# Substitutions in an antibody Fv against sulfurtransferase TusA

The target is the sulfurtransferase TusA from Pseudomonadota.

Target sequence: MTEHLLDARGLTCPLPILRARKQLKLLEAGQCLTVLATDPSARRDFPSFCAQTGQRLVEESCDADGVLRFVIEKGA

Starting Fv, numbered sequentially along each chain: VH: QVQLVQSGAEVAKPGTSVKLSCKASGYTSDDDLMQWVKQRPGQGLEWIGTIDPDDGYIGYAQKFQGKATLTADKSSKTVYMHLSSLASEDSAVYYCARSRIDGDQSFDYWGQGTSVTVSS VL: DIVMTQSHLSMSTSLGDPVSITCKASQDIRNSLAWYQQKPGQSPRRLIYSASSRDIGVPDRFTGSGAGTDFTFTISSVQAEDLAVYYCQQAYKLPLTFGGGTKLEIK

Predicted complex (target, then binder):
Amino acid sequence: MTEHLLDARGLTCPLPILRARKQLKLLEAGQCLTVLATDPSARRDFPSFCAQTGQRLVEESCDADGVLRFVIEKGA
Amino acid sequence: QVQLVQSGAEVAKPGTSVKLSCKASGYTSDDDLMQWVKQRPGQGLEWIGTIDPDDGYIGYAQKFQGKATLTADKSSKTVYMHLSSLASEDSAVYYCARSRIDGDQSFDYWGQGTSVTVSS
Amino acid sequence: DIVMTQSHLSMSTSLGDPVSITCKASQDIRNSLAWYQQKPGQSPRRLIYSASSRDIGVPDRFTGSGAGTDFTFTISSVQAEDLAVYYCQQAYKLPLTFGGGTKLEIK
């Protein structure tokens, strides 16, 4: 299983979404991108992005340091 | 070395619409973001919105939602802004500008501006 | 929305004198601030990005400083061609916002 990681910590709207869109273009359907973010907007932006573009949000979590983690599966 | 060339001046009646264009030439990339900015005569700068011509992301300032609609044609390196329901307060110079996804969100290249005059 | 405030609408100075223009953000924007010059009848031109980095071709007399909420743009020795309005812009997050501008007048 190949891990694809976007470290978007410290980035602010709209950069985490824009960079995630660019990375997902490089993936094949079924591959996953993990995104790390600290901008609170990401909590709304990533679920909305996945719903609007047909990607699957596999995981959404927040660690003890407040770092948001999204695992996004590239759709067809 | 990027140039942004905007469409010519517009004179329009209230209640109508106009579509402005901004064509990029020179060294462009998929990491370019295009911005639109309004400046009324003798006034400051207002950000209208951002479009990513590569994948279609669009963000608007709340004030311009419903007023401005951004579109892009990637093959011609052209972005467009449609202004609807024109009123006197829409009379302004409209600039396109470029920013980079891999930089900060400031604008390194600006078009020459397009004057829009709304008159009866 | 992040409000950018330039407290002086205009400033008057003499050729060769230094001048500083201030800009205050309503919240922490780190160093994500740009300064633009707009000469009469022209498009804006970016002079400074990331608070203190000069754009290509910008003379050394133009400098920017500050971080967080308080930023300063300085012209060390004002030239005649520096007659313009100067705008700050937070480049931190959407919606992008500008200061109201400071007009530099030369006596």

All structures and binding outcomes here come from computational prediction, not from measurement.

## Heavy p.Gly56Asp, p.Tyr57Leu and p.Ile101Pro

In CDR-H2, heavy Gly56 grazes target Arg21, while Tyr57 packs against target Pro14, Ile17, Leu18 and Arg21. In CDR-H3, Ile101 lies against target Leu18, Arg19 and Lys22, its backbone hydrogen-bonding to Arg19.

Between mutant and parent sequence, the predicted advantage goes to the parent. No reliable pose emerges. Losing the aromatic ring or constraining the loop with proline could each be responsible.

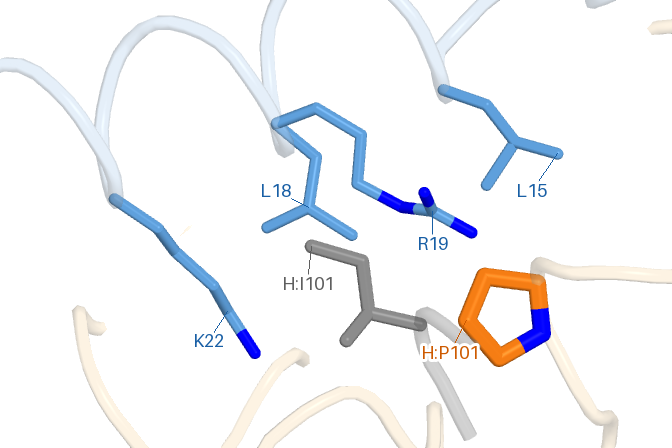
Heavy p.Ile101Pro near target Leu15, Leu18, Arg19 and Lys22, with the old side chain gray, the new one orange and target residues blue. Only one of the repeated predictions is pictured each time, with dashes for its possible hydrogen bonds; the text follows the consensus of the predictions, so the two can differ.

## Heavy p.Asp55Ser and p.Asp102Glu, light p.Lys93His

Heavy Asp55 makes a salt bridge and a backbone hydrogen bond to target Arg21. Heavy Asp102 only brushes target Arg19, as light Lys93 (CDR-L3) does target Thr12 and Cys13.

Upon substitution, the complex is predicted to form more readily, and this mutant becomes the parent sequence. Ser55 keeps only packing against Arg21, but the longer Glu102 reaches target Lys22 for a salt bridge. His93 packs on Thr12 and Cys13 and hydrogen-bonds to target Asp39. Either gain may contribute.

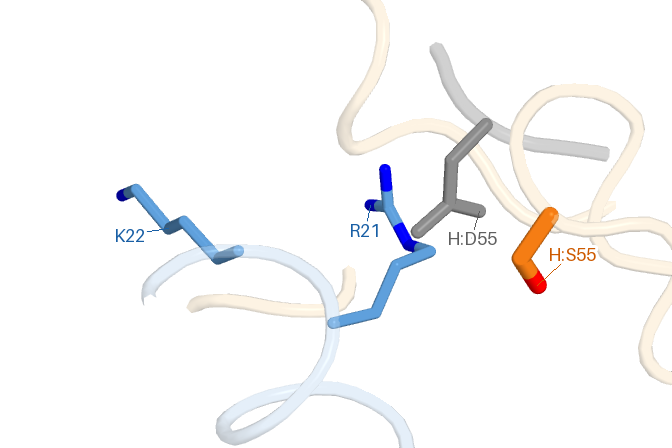
Heavy p.Asp55Ser beside target Arg21 and Lys22.

## Heavy p.Ser55Asp, p.Glu102Gln and p.Gln105Leu

Heavy Ser55 rests on target Arg21, Glu102 pairs with target Lys22, and Gln105 (CDR-H3) covers target Pro14 and Leu15.

Here the substitutions lower predicted binding. Asp55 recovers its bonds to Arg21, Gln102 trades its salt bridge for a backbone hydrogen bond to target Arg19, and Leu105 packs as before. These contacts do not readily explain the decline.

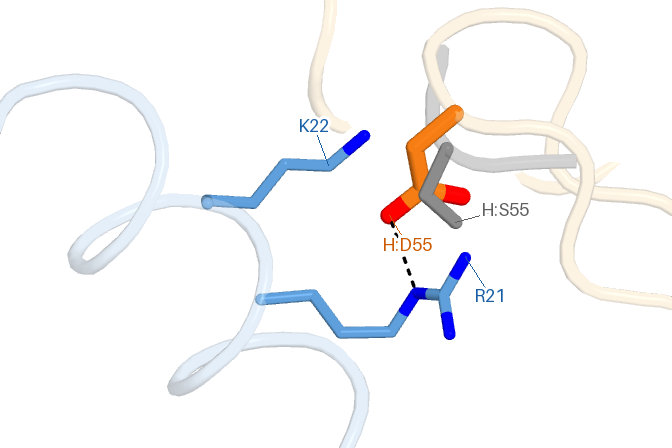
Heavy p.Ser55Asp near target Arg21 and Lys22, with the old binder laid onto the new pose.

## Heavy p.Leu33Ile and p.Ile101Tyr, light p.Arg30Gly

Heavy Leu33 (CDR-H1) and Ile101 both touch target Leu18. Light Arg30 (CDR-L1) hydrogen-bonds to the backbone of target Gly10.

Should these substitutions be adopted, the target is expected to be held about equally tightly, so the parent sequence stays. Ile33 keeps its contact. Tyr101 adds packing on target Arg19 and Lys22 and a hydrogen bond to Arg19, perhaps offsetting the bond lost with Gly30.

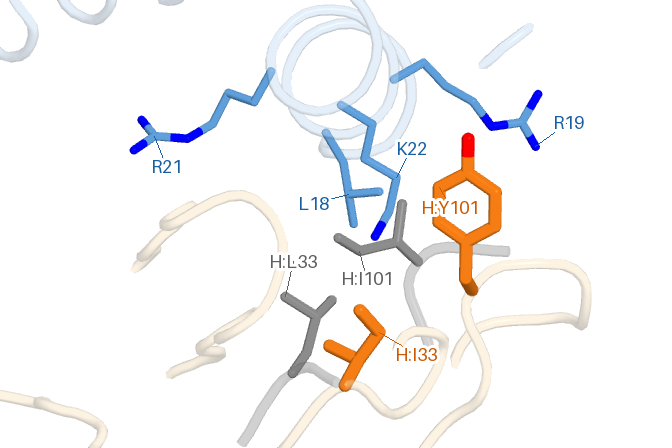
Heavy p.Ile101Tyr and p.Leu33Ile with target Leu18, Arg19, Arg21 and Lys22.

## Heavy p.Ser55Thr and p.Tyr57Ser

Heavy Ser55 touches target Arg21, and Tyr57 spans target Pro14, Ile17 and Leu18.

Carrying both substitutions, the binder is greatly impaired in predicted binding, with no dependable pose. Serine probably cannot cover that nonpolar patch, although the branched Thr55 may also interfere.

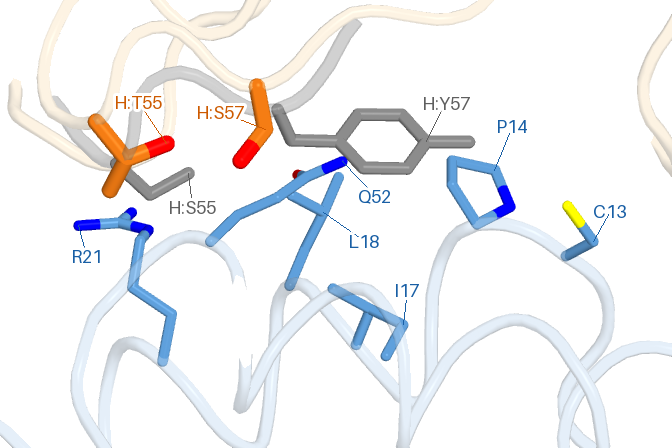
Heavy p.Tyr57Ser and p.Ser55Thr, laid onto the earlier pose, near target Cys13, Pro14, Ile17, Leu18, Arg21 and Gln52.

## Heavy p.Gly103Phe and p.Gln105Ala, light p.His93Asn

Heavy Gly103 has no stable contact, while Gln105 covers target Pro14 and Leu15. Light His93 contacts target Thr12, Cys13 and Asp39.

There is reason to expect weaker binding from this mutant. The pose shifts, and Phe103 and Ala105 merely skim target Arg19. Asn93 hydrogen-bonds to target Gly10 and Thr12, but light Arg30 and Tyr92 lose their bonds to those residues. Uncovering Pro14 and Leu15 is a plausible cost.

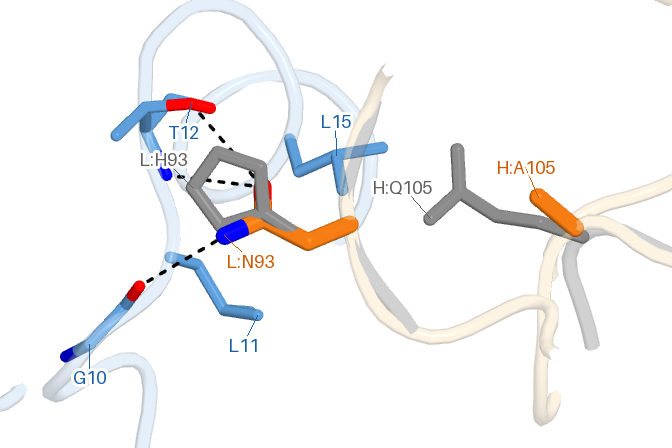
Light p.His93Asn and heavy p.Gln105Ala near target Gly10, Leu11, Thr12 and Leu15, with the old binder laid onto the new pose.

## Heavy p.Asp30Glu, p.Asp54Tyr and p.Tyr57Leu

Heavy Asp30 (CDR-H1) and Asp54 (CDR-H2) both bond to target Arg21 and Lys25. Tyr57 lies across target Pro14, Ile17 and Leu18.

Against this mutant, the parent sequence has the predicted advantage. In a shifted pose, Glu30 keeps only the Lys25 salt bridge, Tyr54 simply packs on Arg21, and Leu57 leaves Pro14. Weaker anchoring by CDR-H2 may be the cause.

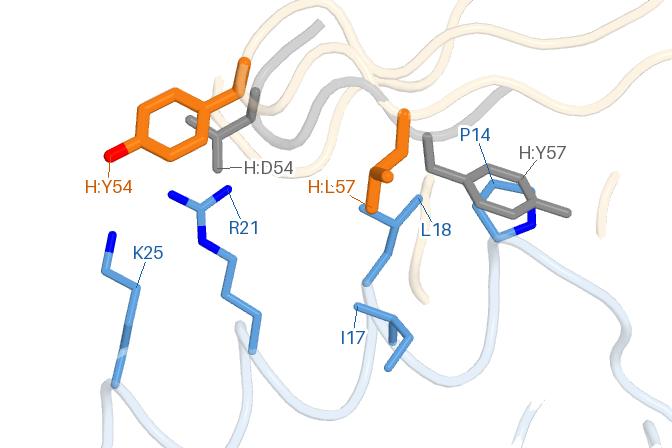
Heavy p.Tyr57Leu and p.Asp54Tyr near target Pro14, Ile17, Leu18, Arg21 and Lys25, with the old binder laid onto the new pose.

## Heavy p.Asp52His and p.Gln105Phe

Heavy Asp52 (CDR-H2) packs on target Leu18 and forms a salt bridge with target Arg21. Gln105 sits on target Pro14 and Leu15.

Upon these substitutions, the modelled complex forms far more readily, making this mutant the parent sequence. His52 keeps the Leu18 contact and Phe105 covers Pro14 and Leu15. Rings probably suit these nonpolar surfaces better than a carboxylate and an amide, though their contributions cannot be separated. The backbones of heavy Ile101 and Glu102 gain hydrogen bonds to target Arg19, while the light chain loses contacts with target Cys13 and Asp39.

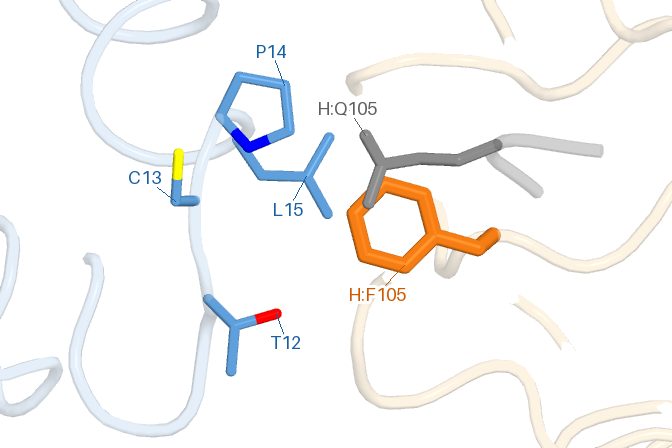
Heavy p.Gln105Phe beside target Thr12, Cys13, Pro14 and Leu15.

## Heavy p.Asp54Asn, p.Glu102Val and p.Phe105Leu

Heavy Asp54 makes salt bridges with target Arg21 and Lys25, Glu102 bonds to target Arg19 and Lys22, and Phe105 covers target Pro14 and Leu15.

Here the substitutions sharply lower computed binding. Asn54 keeps only a backbone bond to Arg21, Val102 scarcely reaches the target, and Leu105 misses Pro14. Lost packing and lost polar contacts may both matter.

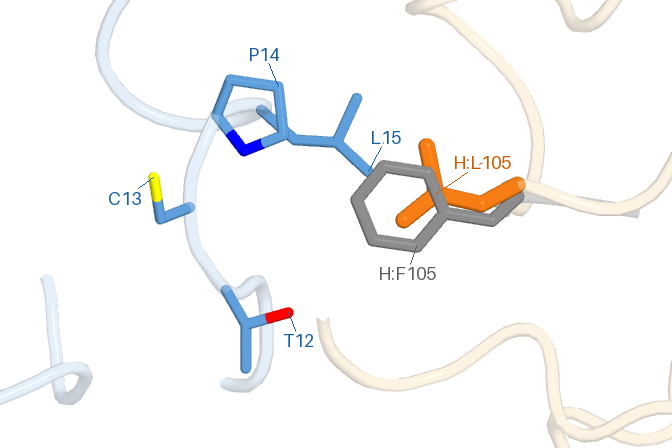
Heavy p.Phe105Leu beside target Thr12, Cys13, Pro14 and Leu15.

## Heavy p.Glu102Tyr and p.Phe105Leu, light p.Tyr92Thr

Heavy Glu102 engages target Arg19 and Lys22, and Phe105 target Pro14 and Leu15. Light Tyr92 (CDR-L3) packs on target Thr12 and hydrogen-bonds to it through its backbone.

Should this set be adopted, the target is predicted to be held far more weakly. No trustworthy pose remains, possibly because two rings are removed from around the target's Thr12–Pro14 loop.

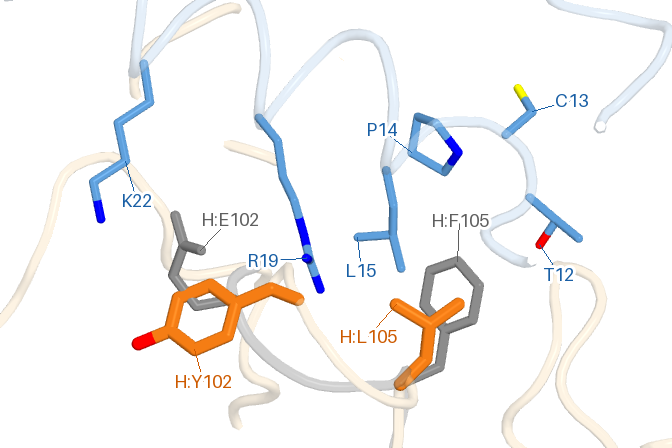
Heavy p.Glu102Tyr and p.Phe105Leu, laid onto the earlier pose, near target Thr12, Cys13, Pro14, Leu15, Arg19 and Lys22.

## Heavy p.His52Asp, p.Ser55Asp and p.Glu102Gln

Heavy His52 touches target Leu18, Ser55 touches target Arg21, and Glu102 bonds to target Arg19 and Lys22.

Carrying these substitutions, the binder is severely impaired in modelled binding. Asp52 leaves Leu18 for Lys22, Asp55 pairs with Arg21, and Gln102 keeps only Arg19. Heavy Asp54 switches from Arg21 to Lys22, suggesting that clustered acids compete for partners.

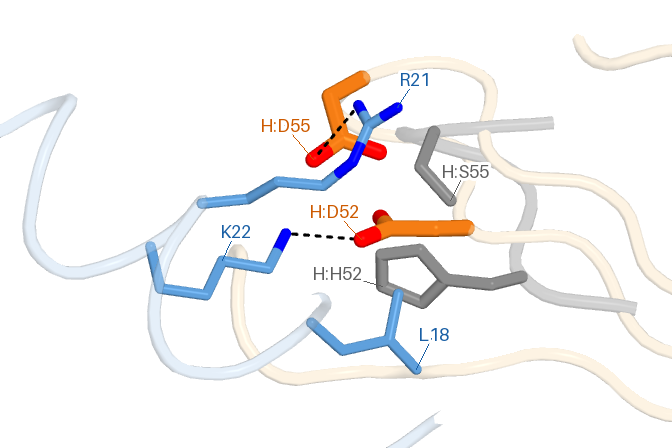
Heavy p.Ser55Asp and p.His52Asp with target Leu18, Arg21 and Lys22.

## Heavy p.Ile101Val and p.Glu102Trp, light p.Tyr92Thr

Heavy Ile101 packs on target Leu15, Leu18 and Lys22, Glu102 pairs with Lys22, and light Tyr92 rests on target Thr12.

There is reason to expect much weaker binding. Val101 loses Leu15 and Lys22, Trp102 packs on target Arg19 and Lys22 without a salt bridge, and Thr92 keeps only its backbone bond. The two smaller side chains may leave gaps that tryptophan cannot make up for.

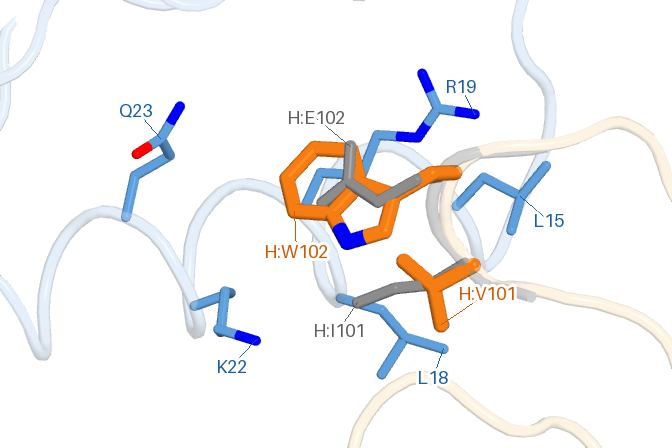
Heavy p.Ile101Val and p.Glu102Trp with target Leu15, Leu18, Arg19, Lys22 and Gln23.

## Heavy p.Leu33His and p.Phe105Pro

Heavy Leu33 contacts target Leu18, and Phe105 covers target Pro14 and Leu15.

The predicted comparison strongly favors the parent sequence. His33 still touches Leu18, but Pro105 misses Pro14, and heavy Glu102 loses its backbone bond to target Arg19. Proline may both shrink the contact and distort CDR-H3, and histidine's polarity could add to the cost.

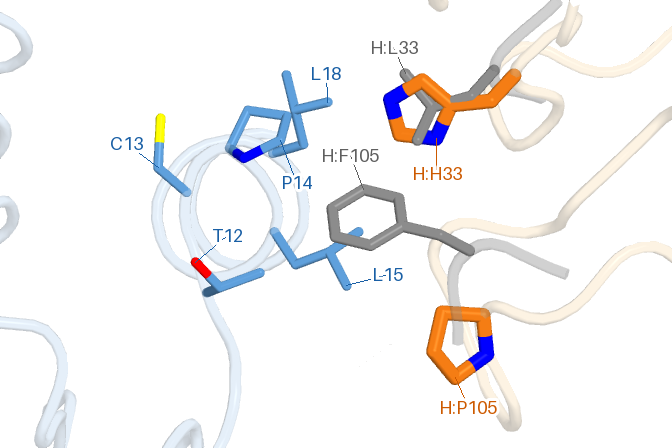
Heavy p.Phe105Pro and p.Leu33His with target Thr12, Cys13, Pro14, Leu15 and Leu18.

## Heavy p.Asp30Gly and p.Asp54Thr

Heavy Asp30 makes a salt bridge with target Lys25, and Asp54 with both Lys25 and target Arg21.

Upon substitution, the complex is predicted to form about as readily, and the parent sequence is retained. Gly30 loses contact, while Thr54 hydrogen-bonds to Arg21 through backbone and side chain. The lost salt bridges apparently add little, perhaps because water competes for those charges.

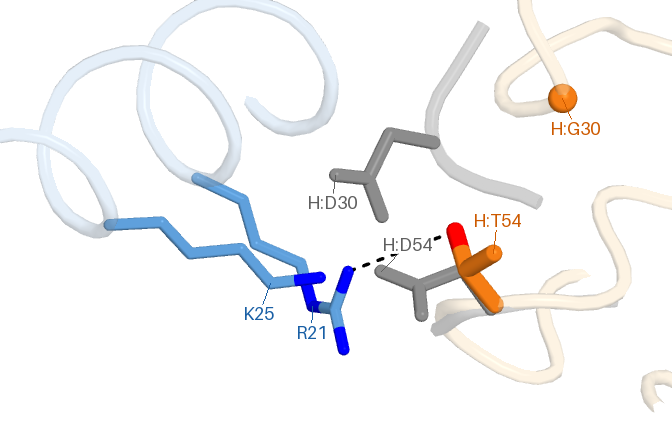
Heavy p.Asp54Thr and p.Asp30Gly near target Arg21 and Lys25.

## Heavy p.His52Tyr, p.Tyr57Met and p.Gly103Glu

Heavy His52 touches target Leu18, Tyr57 touches target Pro14, and the Gly103 backbone hydrogen-bonds to target Arg19.

Here the substitutions lower predicted binding drastically. All three contacts persist, although heavy Ile101 loses target Leu15. So small a change in contacts leaves the size of the drop unexplained.

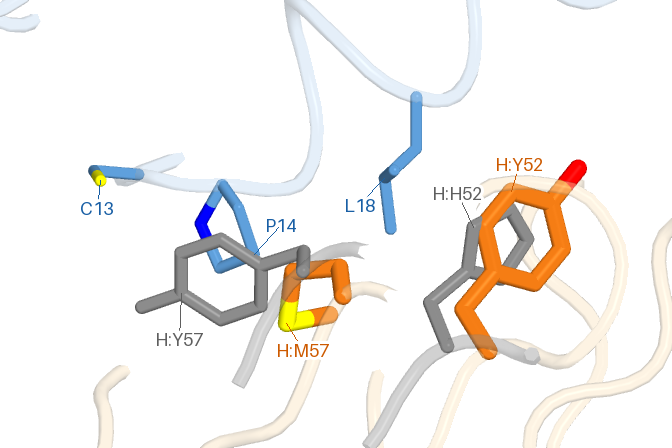
Heavy p.Tyr57Met and p.His52Tyr with target Cys13, Pro14 and Leu18.

## Heavy p.Arg100Ser and p.Glu102Gln, light p.His93Lys

Heavy Arg100 (CDR-H3) makes no lasting contact, Glu102 bonds to target Arg19 and Lys22, and light His93 packs on target Thr12.

Should these substitutions be adopted, the target is expected to be held more tightly, and they are carried forward. Ser100 makes no steady contact either, Gln102 keeps the backbone bond to Arg19, and Lys93 stays on Thr12. Heavy Asp30 gains a salt bridge with Lys22 as position 102 loses one. Removing Arg100 may ease repulsion from the basic target helix, but this is untested alone. Gln102 also appears in two mutants predicted to bind more weakly, so it earns no separate credit.

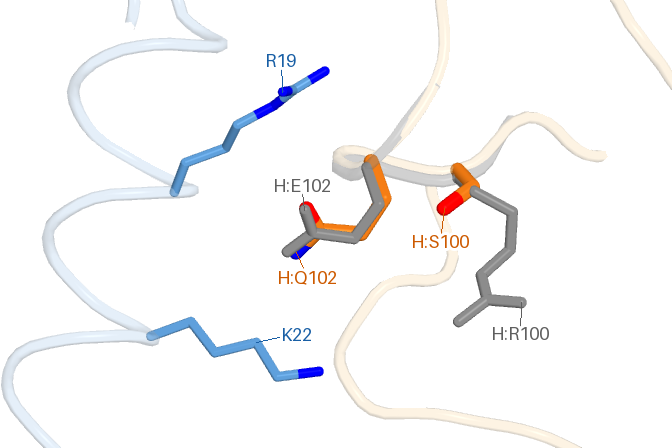
Heavy p.Glu102Gln and p.Arg100Ser near target Arg19 and Lys22.

## The resulting design

This last mutant is the best overall, with a confidently modelled interface and far stronger predicted binding than the starting Fv. It carries heavy p.Asp52His, p.Asp55Ser, p.Arg100Ser, p.Asp102Gln and p.Gln105Phe, while light position 93 is lysine again.

Final sequence: VH: QVQLVQSGAEVAKPGTSVKLSCKASGYTSDDDLMQWVKQRPGQGLEWIGTIHPDSGYIGYAQKFQGKATLTADKSSKTVYMHLSSLASEDSAVYYCARSSIQGDFSFDYWGQGTSVTVSS VL: DIVMTQSHLSMSTSLGDPVSITCKASQDIRNSLAWYQQKPGQSPRRLIYSASSRDIGVPDRFTGSGAGTDFTFTISSVQAEDLAVYYCQQAYKLPLTFGGGTKLEIK

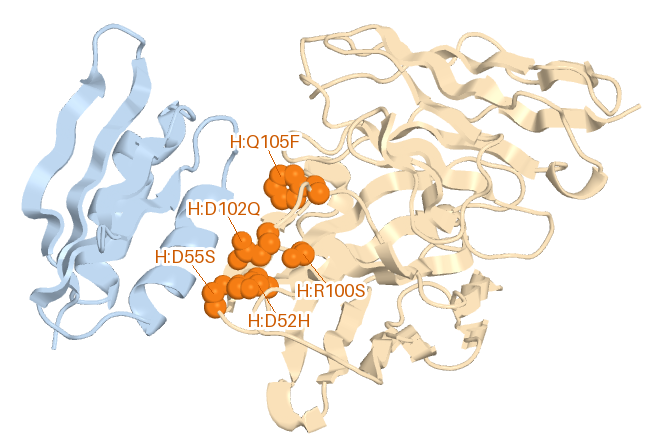
The whole final complex, with the target pale blue, the binder pale orange and side chains that differ from the start as orange spheres.

## What TusA wants from a binder

Because substitutions always come in groups, these preferences are inferences. The predictions favor covering the target's nonpolar Pro14, Leu15 and Leu18 with rings at heavy His52, Tyr57 and Phe105, plus a sizeable side chain at heavy 101 (isoleucine, or possibly tyrosine). They also favor light Tyr92 against target Thr12.

Along the basic helix, they favor backbone hydrogen bonds from heavy 101–103 to target Arg19, with glutamine or glutamate at 102 and glycine at 103. Beside target Arg21, they prefer a small serine at heavy 55 and a hydrogen-bonding aspartate or threonine at 54.

The predictions argue against shrinking the aromatic contacts, putting proline at heavy 101 or 105, placing hydrophobic side chains at heavy 102, and crowding CDR-H2 with acids merely because the target surface is positive.